# Fitting a helical minibinder to a DUF1722 domain

The site on this bacterial DUF1722 domain-containing protein posed a problem of mixed chemistry. Its helices offered leucines and aromatic rings interspersed with histidines and charged side chains, so a binder had to cover greasy surface while accommodating polar neighbors.

Target sequence: MSGARSSGVFIKFHAEHKLLLMSHSEKHCRQMGILLAQAPGRSSLNELSKKYEVLLLDGLKCMATVKKHVNVLQHMLGYFRELITADEKKEMLDIISQYAKSDLPLIVPLTLFRHYVRKYGVKYLADQYYLNPHPAELILKNHA

Starting minibinder: MSKIKKLEKKVKKAMAKFVDAIHALVSFPGSPEERKKLEEEVRKAFRRVLRLLIKLLEAEEEQ

Computed backbone of the complex, before any changes:
């Protein structure tokens, strides 16, 4: 019971950072998910955390590119499939397309997604740290 | 404030610091040595979050 709870806490931690990690390396993000799925129990948390830490830092060495961000945005759009109107879906797709063409900085689609997460109460996305960047850092990174 | 609520507050603060450390690392165009220092900050912040989450789990099991 406690081993399942400690594994669940670590899995929840990973889930909350998943999109941020995915924007850097989908491969490493997937490897971290597999690592947690294979975790035995509470007594192995130190070993699990050391392996996770290596994957985390290796994944963060991968540059977050426009294509990777588009992949994350499209992934998030899937959570709204049964919630949003046709006009709202078109708006979200159009903004993603403009970002993909480098016509808009990343903060624009992120702000739009934050709005729809708030409007529709999408719990999983509301918990994502990906949607809560430092706006100044994000704007500077896109212009640099 | 209860033990669980105090730990939840500490976890929330540690999570914010962890995310900030990540943003600093991925935004930094510096030397390999400077990047290594930022990686260590991410590592420290990660370990603190995990330690606090373990403490929170243990406190919940005592109830």
């Amino acid at each position: 019971m406690s081993g399942a709870r400690s594994s669940g806490v670590f899995i929840k931690f990973h889930a909350e950072h998943k999109l941020l990690l995915m924007s850097h390396s989908e491969k490493h993000c997937r490897q971290m998910g597999i690592l947690l799925a294979q975790a035995p129990g509470r007594s192995s948390l130190n070993e699990l955390s050391k392996k996770y830490e290596v994957l985390l830092l290796d994944g963060l060495k991968c540059m977050a590119t426009v294509k990777k961000h588009v992949n994350v945005l499209q992934h998030m759009l899937g959570y709204f499939r049964e919630l949003i109107t046709a006009d709202e879906k078109k708006e979200m797709l159009d903004i993603i397309s403009q970002y993909a063409k480098s016509d808009l900085p990343l903060i624009v689609p992120l702000t739009l997604f934050r709005h729809y997460v708030r409007k529709y109460g999408v719990k999983y996305l509301a918990d994502q740290y990906y949607l809560n960047p430092h706006p100044a850092e994000l704007i500077l990174k896109n212009h640099a | 404030m209860s033990k669980i609520k105090k730990l939840e507050k500490k976890v929330k603060k540690a999570m914010a610091k962890f995310v900030d450390a990540i943003h600093a690392l991925v935004s930094f165009p510096g030397s390999p040595e400077e990047r290594k220092k930022l990686e260590e900050e991410v590592r420290k912040a990660f370990r603190r979050v995990l330690r606090l989450l373990i403490k929170l789990l243990e406190a919940e099991e005592e109830q």

The 63-residue binder laid two helices across the site, and each variant made one mutation in the current lead, the best design up to that point. All structures and binding effects here, however believable, were computed rather than measured.

## E60I

E60I probably left the binder holding the target far less tightly. The binder's Glu60, near the end of helix 2, had no steady target contact, and with isoleucine there the complex could not be modelled confidently. The contacts offered no explanation.

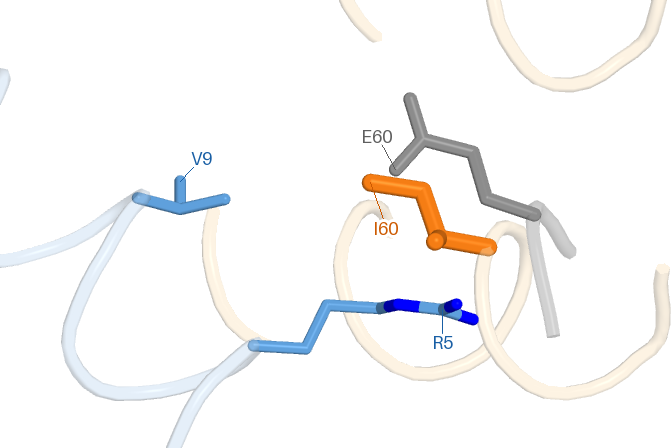
E60I with the target's Arg5 and Val9, showing the old side chain in gray, the new one in orange and target residues in blue. In every panel, a dashed line is a polar contact in that particular model; the text goes by what most predictions agree on, which may be fewer bonds.

## V49K

With V49K, the binder likely ranked below the current lead. Its Val49, on helix 2, had packed against the target's Phe13, whereas lysine only grazed Phe10 and the binder shifted position. A charged side chain was presumably a poor substitute against that aromatic ring.

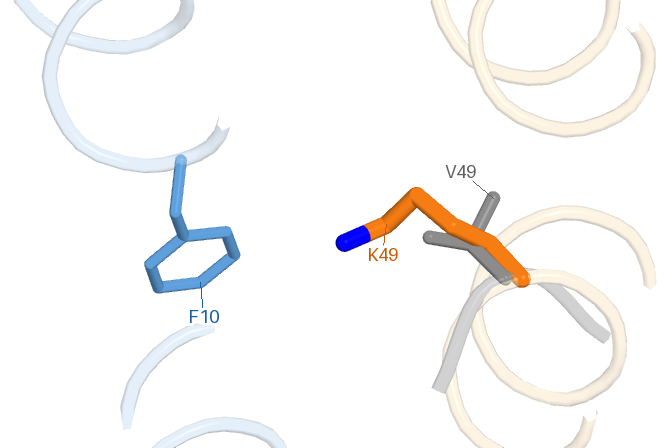
V49K near the target's Phe10, with the old binder laid onto the new pose.

## E61K

Once E61K was in the sequence, predicted affinity was lower. The binder's Glu61, at the end of helix 2, had brushed the target's Ser2 and Arg5, while lysine found no steady partner. Reversing the charge near an arginine may have introduced repulsion.

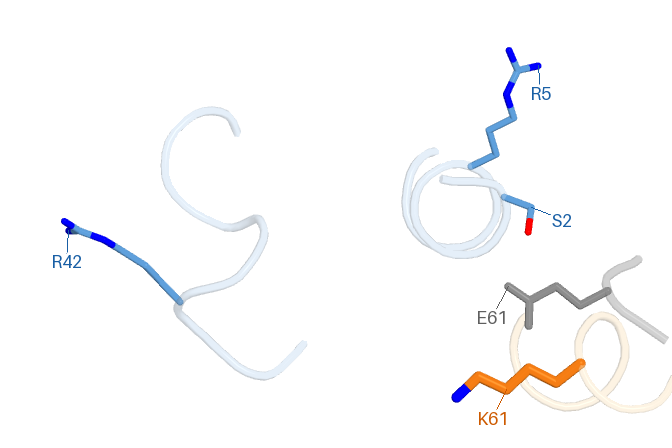
E61K with the target's Ser2, Arg5 and Arg42.

## E39Y

E39Y probably loosened the binder's grip. On helix 2, Glu39 had rested against the target's Leu57, but tyrosine leaned on Lys61 instead. The binder's Glu60 gained a salt bridge to the target's Arg5, while its Val26 lost the target's Leu60. The ring may have fitted this edge less well.

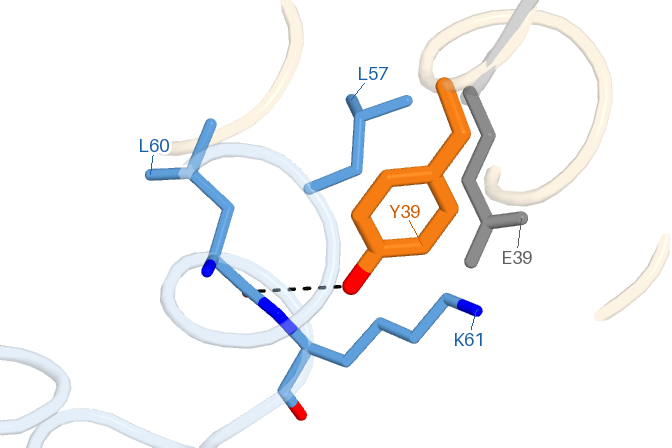
E39Y with the target's Leu57, Leu60 and Lys61.

## R47Q

With R47Q, the design likely fell behind the current lead. The binder's Arg47, on helix 2, had formed a salt bridge with the target's Glu53. Neutral glutamine hardly reached that residue and the pose moved, suggesting that the charge pair helped position the helix.

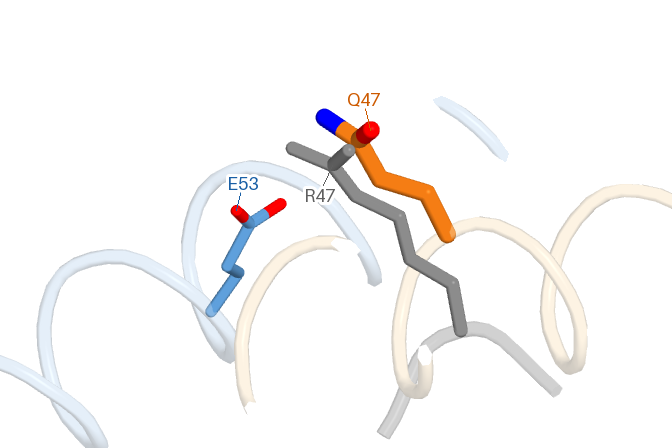
R47Q beside the target's Glu53.

## M15N

Once M15N was in place, predicted affinity rose, and this variant became the current lead. The binder's Met15, on helix 1, had packed against the target's Phe13 and His17. Asparagine hydrogen-bonded to His17 and Tyr129 and also packed against the tyrosine. A short amide apparently suited these polar rings better than a greasy chain did.

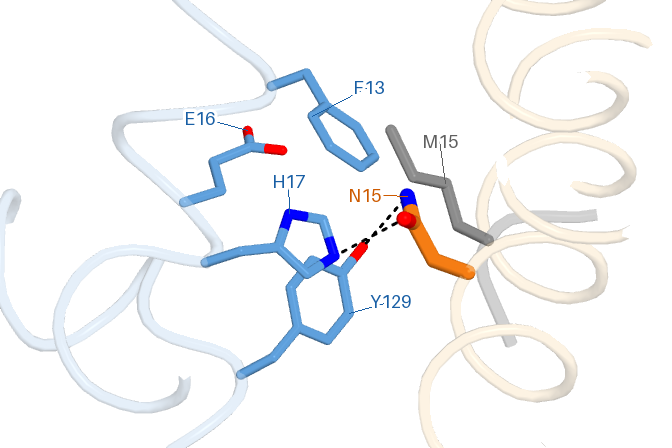
M15N with the target's Phe13, Glu16, His17 and Tyr129.

## D20A

D20A probably tightened binding, and it was carried forward alongside M15N. The binder's Asp20, on helix 1, had hydrogen-bonded to the target's His134 at the start but only skimmed it in the current lead. Alanine made a slight contact with Glu137. Removing a negative charge near that glutamate may have helped, as may alanine's preference for helices.

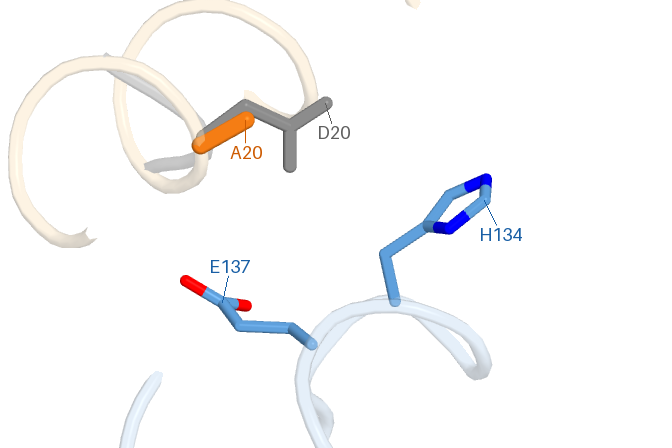
D20A with the target's His134 and Glu137.

## R35K

With R35K, the binder likely ranked beneath the current lead. Its Arg35, on helix 2, had only brushed the target's Lys61, and lysine made no lasting contact. The binder's Glu39 gained a salt bridge to Lys61, but its Val19 lost the target's Leu20 and Tyr129, and its Leu25 lost Leu60. That lost packing may have outweighed the new charge pair.

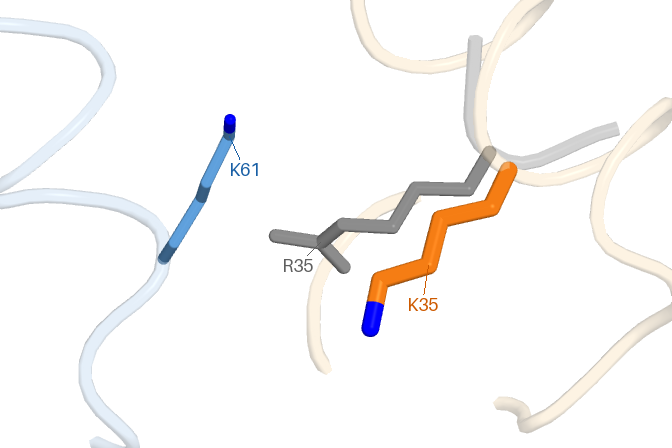
R35K near the target's Lys61.

## I22L

Once I22L was introduced, predicted affinity dropped sharply. The binder's Ile22, on helix 1, had packed against the target's Leu60, and leucine touched both Leu60 and Leu20. However, the binder's Val19 lost its contact with Leu20, and its Arg43 lost both packing and a salt bridge with the target's Glu53. Moving the side chain's branch point may have disturbed the wider fit.

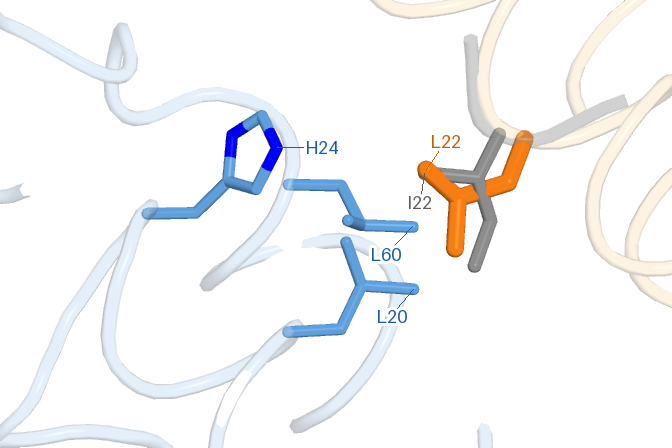
I22L with the target's Leu20, His24 and Leu60.

## E39D

E39D probably left the binder attached much more weakly. Aspartate kept the charge of the binder's Glu39 but, one carbon shorter, scarcely reached the target's Leu57. The binder's Val19 also lost the target's Leu20. Charge alone seemed insufficient here, and aspartate's poorer fit in helices may have added to the cost.

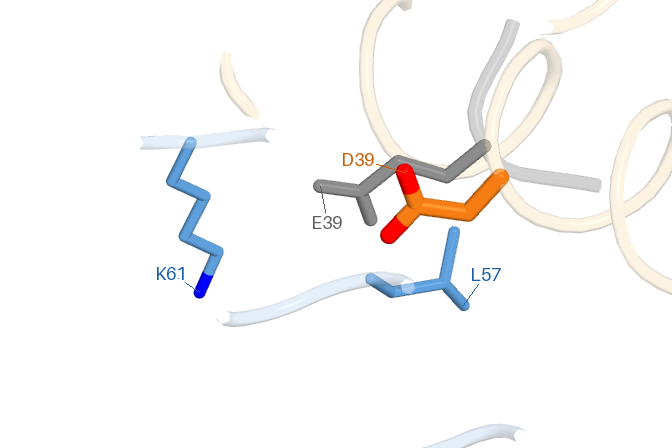
E39D with the target's Leu57 and Lys61.

## E39M

With E39M, the design likely placed below the current lead. Methionine kept Glu39's packing against the target's Leu57 and added Lys61, but the binder's Asn15 lost its hydrogen bond to the target's Tyr129, and its Val26 lost Leu60. Taken with the tyrosine and aspartate variants, this suggested that the position favored glutamate's combination of reach and negative charge.

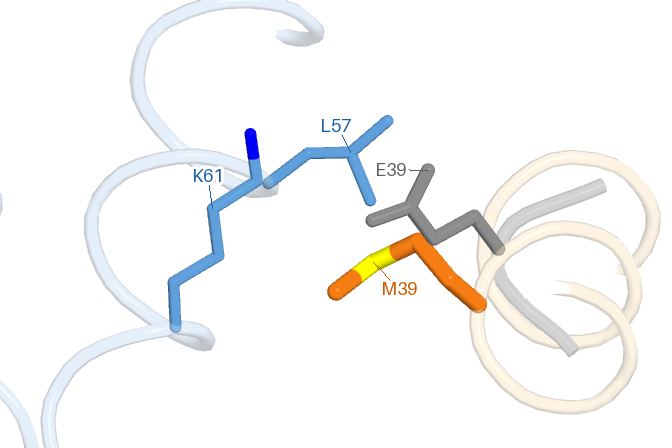
E39M with the target's Leu57 and Lys61.

## L50W

Once L50W was added, predicted affinity was higher, making this the current lead. The binder's Leu50, on helix 2, had packed against the target's Phe10. Tryptophan kept that contact, spread onto Leu48, Ser49 and Tyr52, and hydrogen-bonded to the backbone of Leu45. The indole apparently filled space that leucine had left open while finding a partner for its ring NH. That seemed to outweigh losses elsewhere, including the hydrogen bond from the binder's Asn15 to the target's Tyr129.

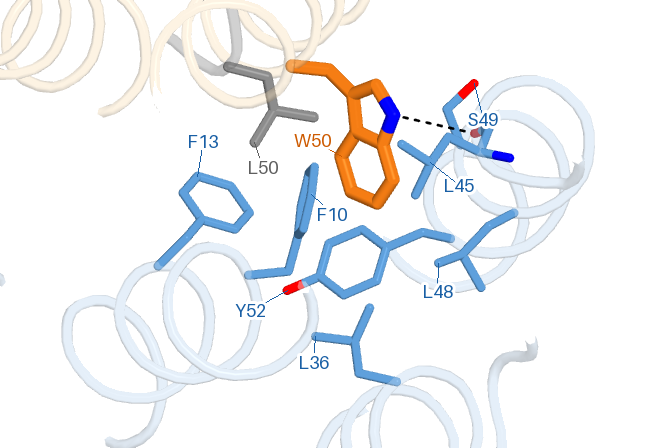
L50W with the target's Phe10, Phe13, Leu36, Leu45, Leu48, Ser49 and Tyr52.

## L53R

L53R probably left binding about as tight as before, and it was not kept. Like the binder's Leu53 on helix 2, arginine packed against the target's Val9, Phe10 and Phe13, and it added a salt bridge to Glu16. Its long hydrocarbon stem seemed to stand in for leucine, but the binder's Trp50 lost its hydrogen bond to the target's backbone, perhaps cancelling any gain.

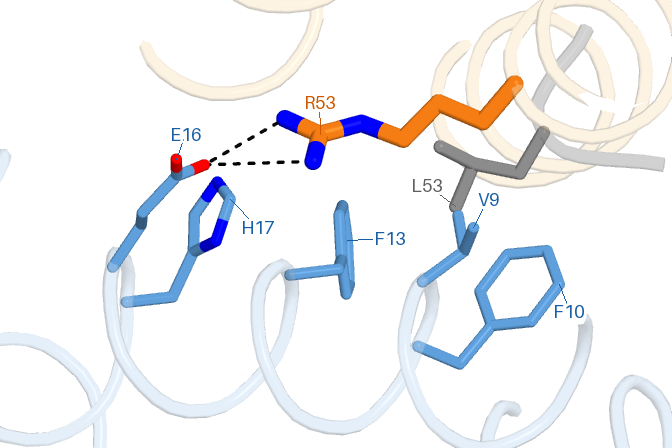
L53R with the target's Val9, Phe10, Phe13, Glu16 and His17.

## F46Y

With F46Y, the binder likely ranked alongside the current lead, which stayed in place. Its Phe46, on helix 2, had nestled among the target's Phe13, Ser49, Tyr52, Glu53 and Leu56. Tyrosine kept most of that packing and hydrogen-bonded to the side chain and backbone of Ser49. Those bonds may only have repaid the cost of pulling a hydroxyl out of water.

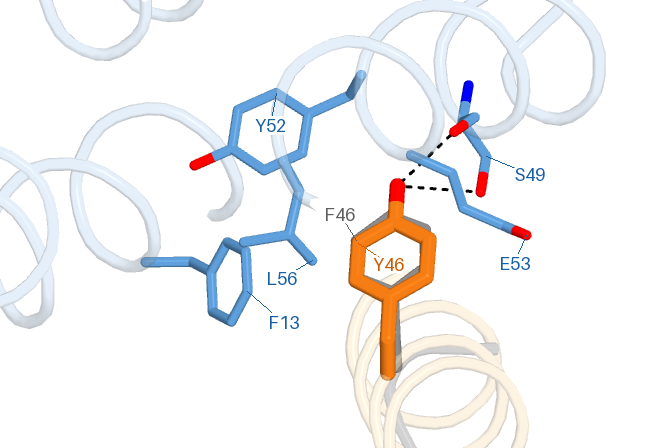
F46Y with the target's Phe13, Ser49, Tyr52, Glu53 and Leu56.

## H23K

Once H23K was made, predicted affinity was essentially unchanged, so histidine stayed. The binder's His23, on helix 1, had packed against the target's Glu137. Lysine formed no salt bridge with that glutamate and lay against Leu20 instead, apparently an even trade.

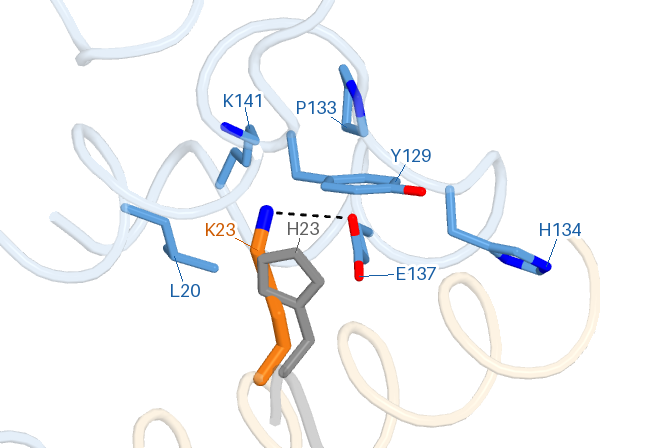
H23K with the target's Leu20, Tyr129, Pro133, His134, Glu137 and Lys141.

## H23M

H23M probably left the binder's hold much the same, and it too was set aside. Methionine gave up His23's contact with the target's Glu137 and only grazed Leu20. With histidine, lysine and methionine faring alike, this position seemed to contribute little.

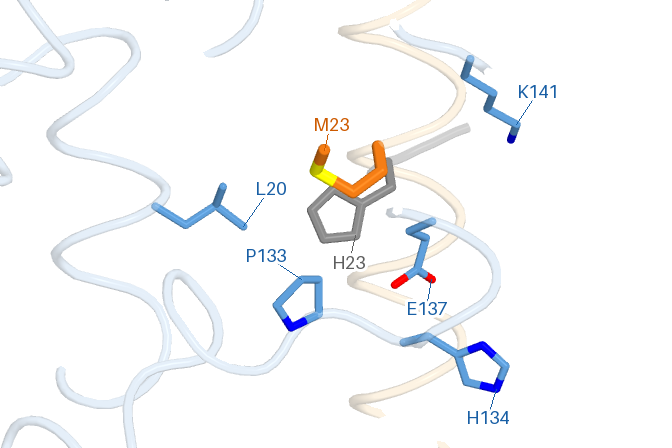
H23M with the target's Leu20, Pro133, His134, Glu137 and Lys141.

## L57M

With L57M, the design likely stood level with the current lead and did not replace it. The binder's Leu57, late in helix 2, had packed against the target's Ser6, whereas methionine reached Ser7, Val9 and Leu45. Meanwhile, the binder's Trp50 lost contact with the target's Tyr52, which may have offset the wider reach.

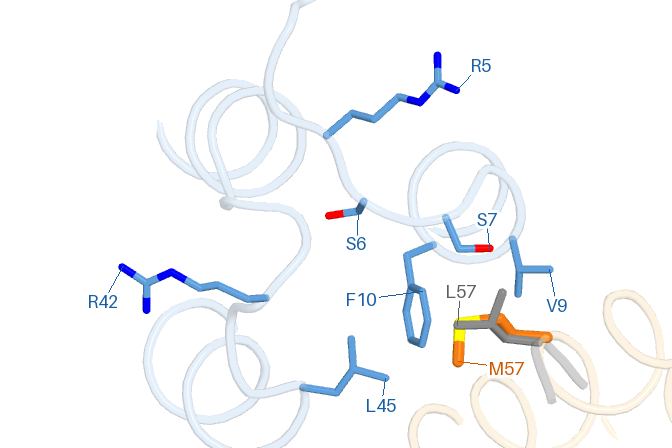
L57M with the target's Arg5, Ser6, Ser7, Val9, Phe10, Arg42 and Leu45.

## The final design

The best design combined M15N, D20A and L50W. It was predicted to bind far better than the starting minibinder, and its interface was modelled with confidence.

Final sequence: MSKIKKLEKKVKKANAKFVAAIHALVSFPGSPEERKKLEEEVRKAFRRVWRLLIKLLEAEEEQ

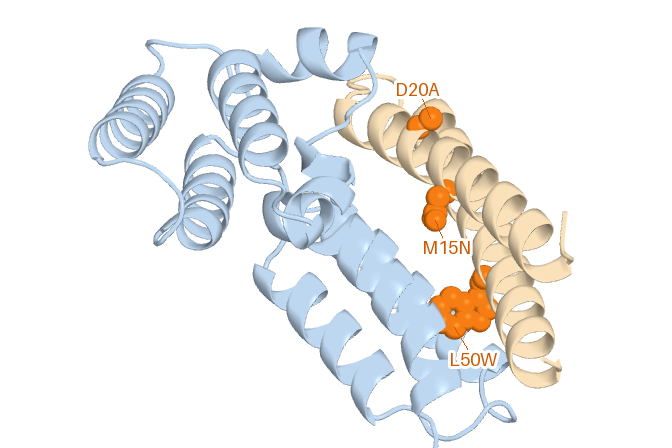
The final complex, with the target in pale blue, the binder in pale orange and side chains that differ from the start as orange spheres.

## What this target wants

The predictions favored a hydrophobic core over the target's Phe10, Phe13 and Tyr52, supplied by the binder's Phe18, Phe46, Val49, Trp50 and Leu53. Position 50 did better with tryptophan's broad ring and hydrogen-bond donor, position 46 accepted either phenylalanine or tyrosine, and position 53 tolerated a long-stemmed arginine. The binder's Ile22, Leu25 and Val26 covered the target's Leu60, with isoleucine strongly preferred to leucine at 22.

Around that core, the models favored asparagine at binder position 15, facing the target's His17, and alanine over aspartate at 20. The binder's Arg43 and Arg47 paired with the target's Glu53, its Glu39 reached the target's Leu57, and its Glu61 paired with Arg42 in the final model. Positions 23 and 57 accepted the substitutions tried.

The predictions argued against lysine at 35, 49 or 61, glutamine at 47, isoleucine at 60, and every replacement tried for Glu39. Even conservative swaps could be costly, and a new contact often came at the expense of an existing one.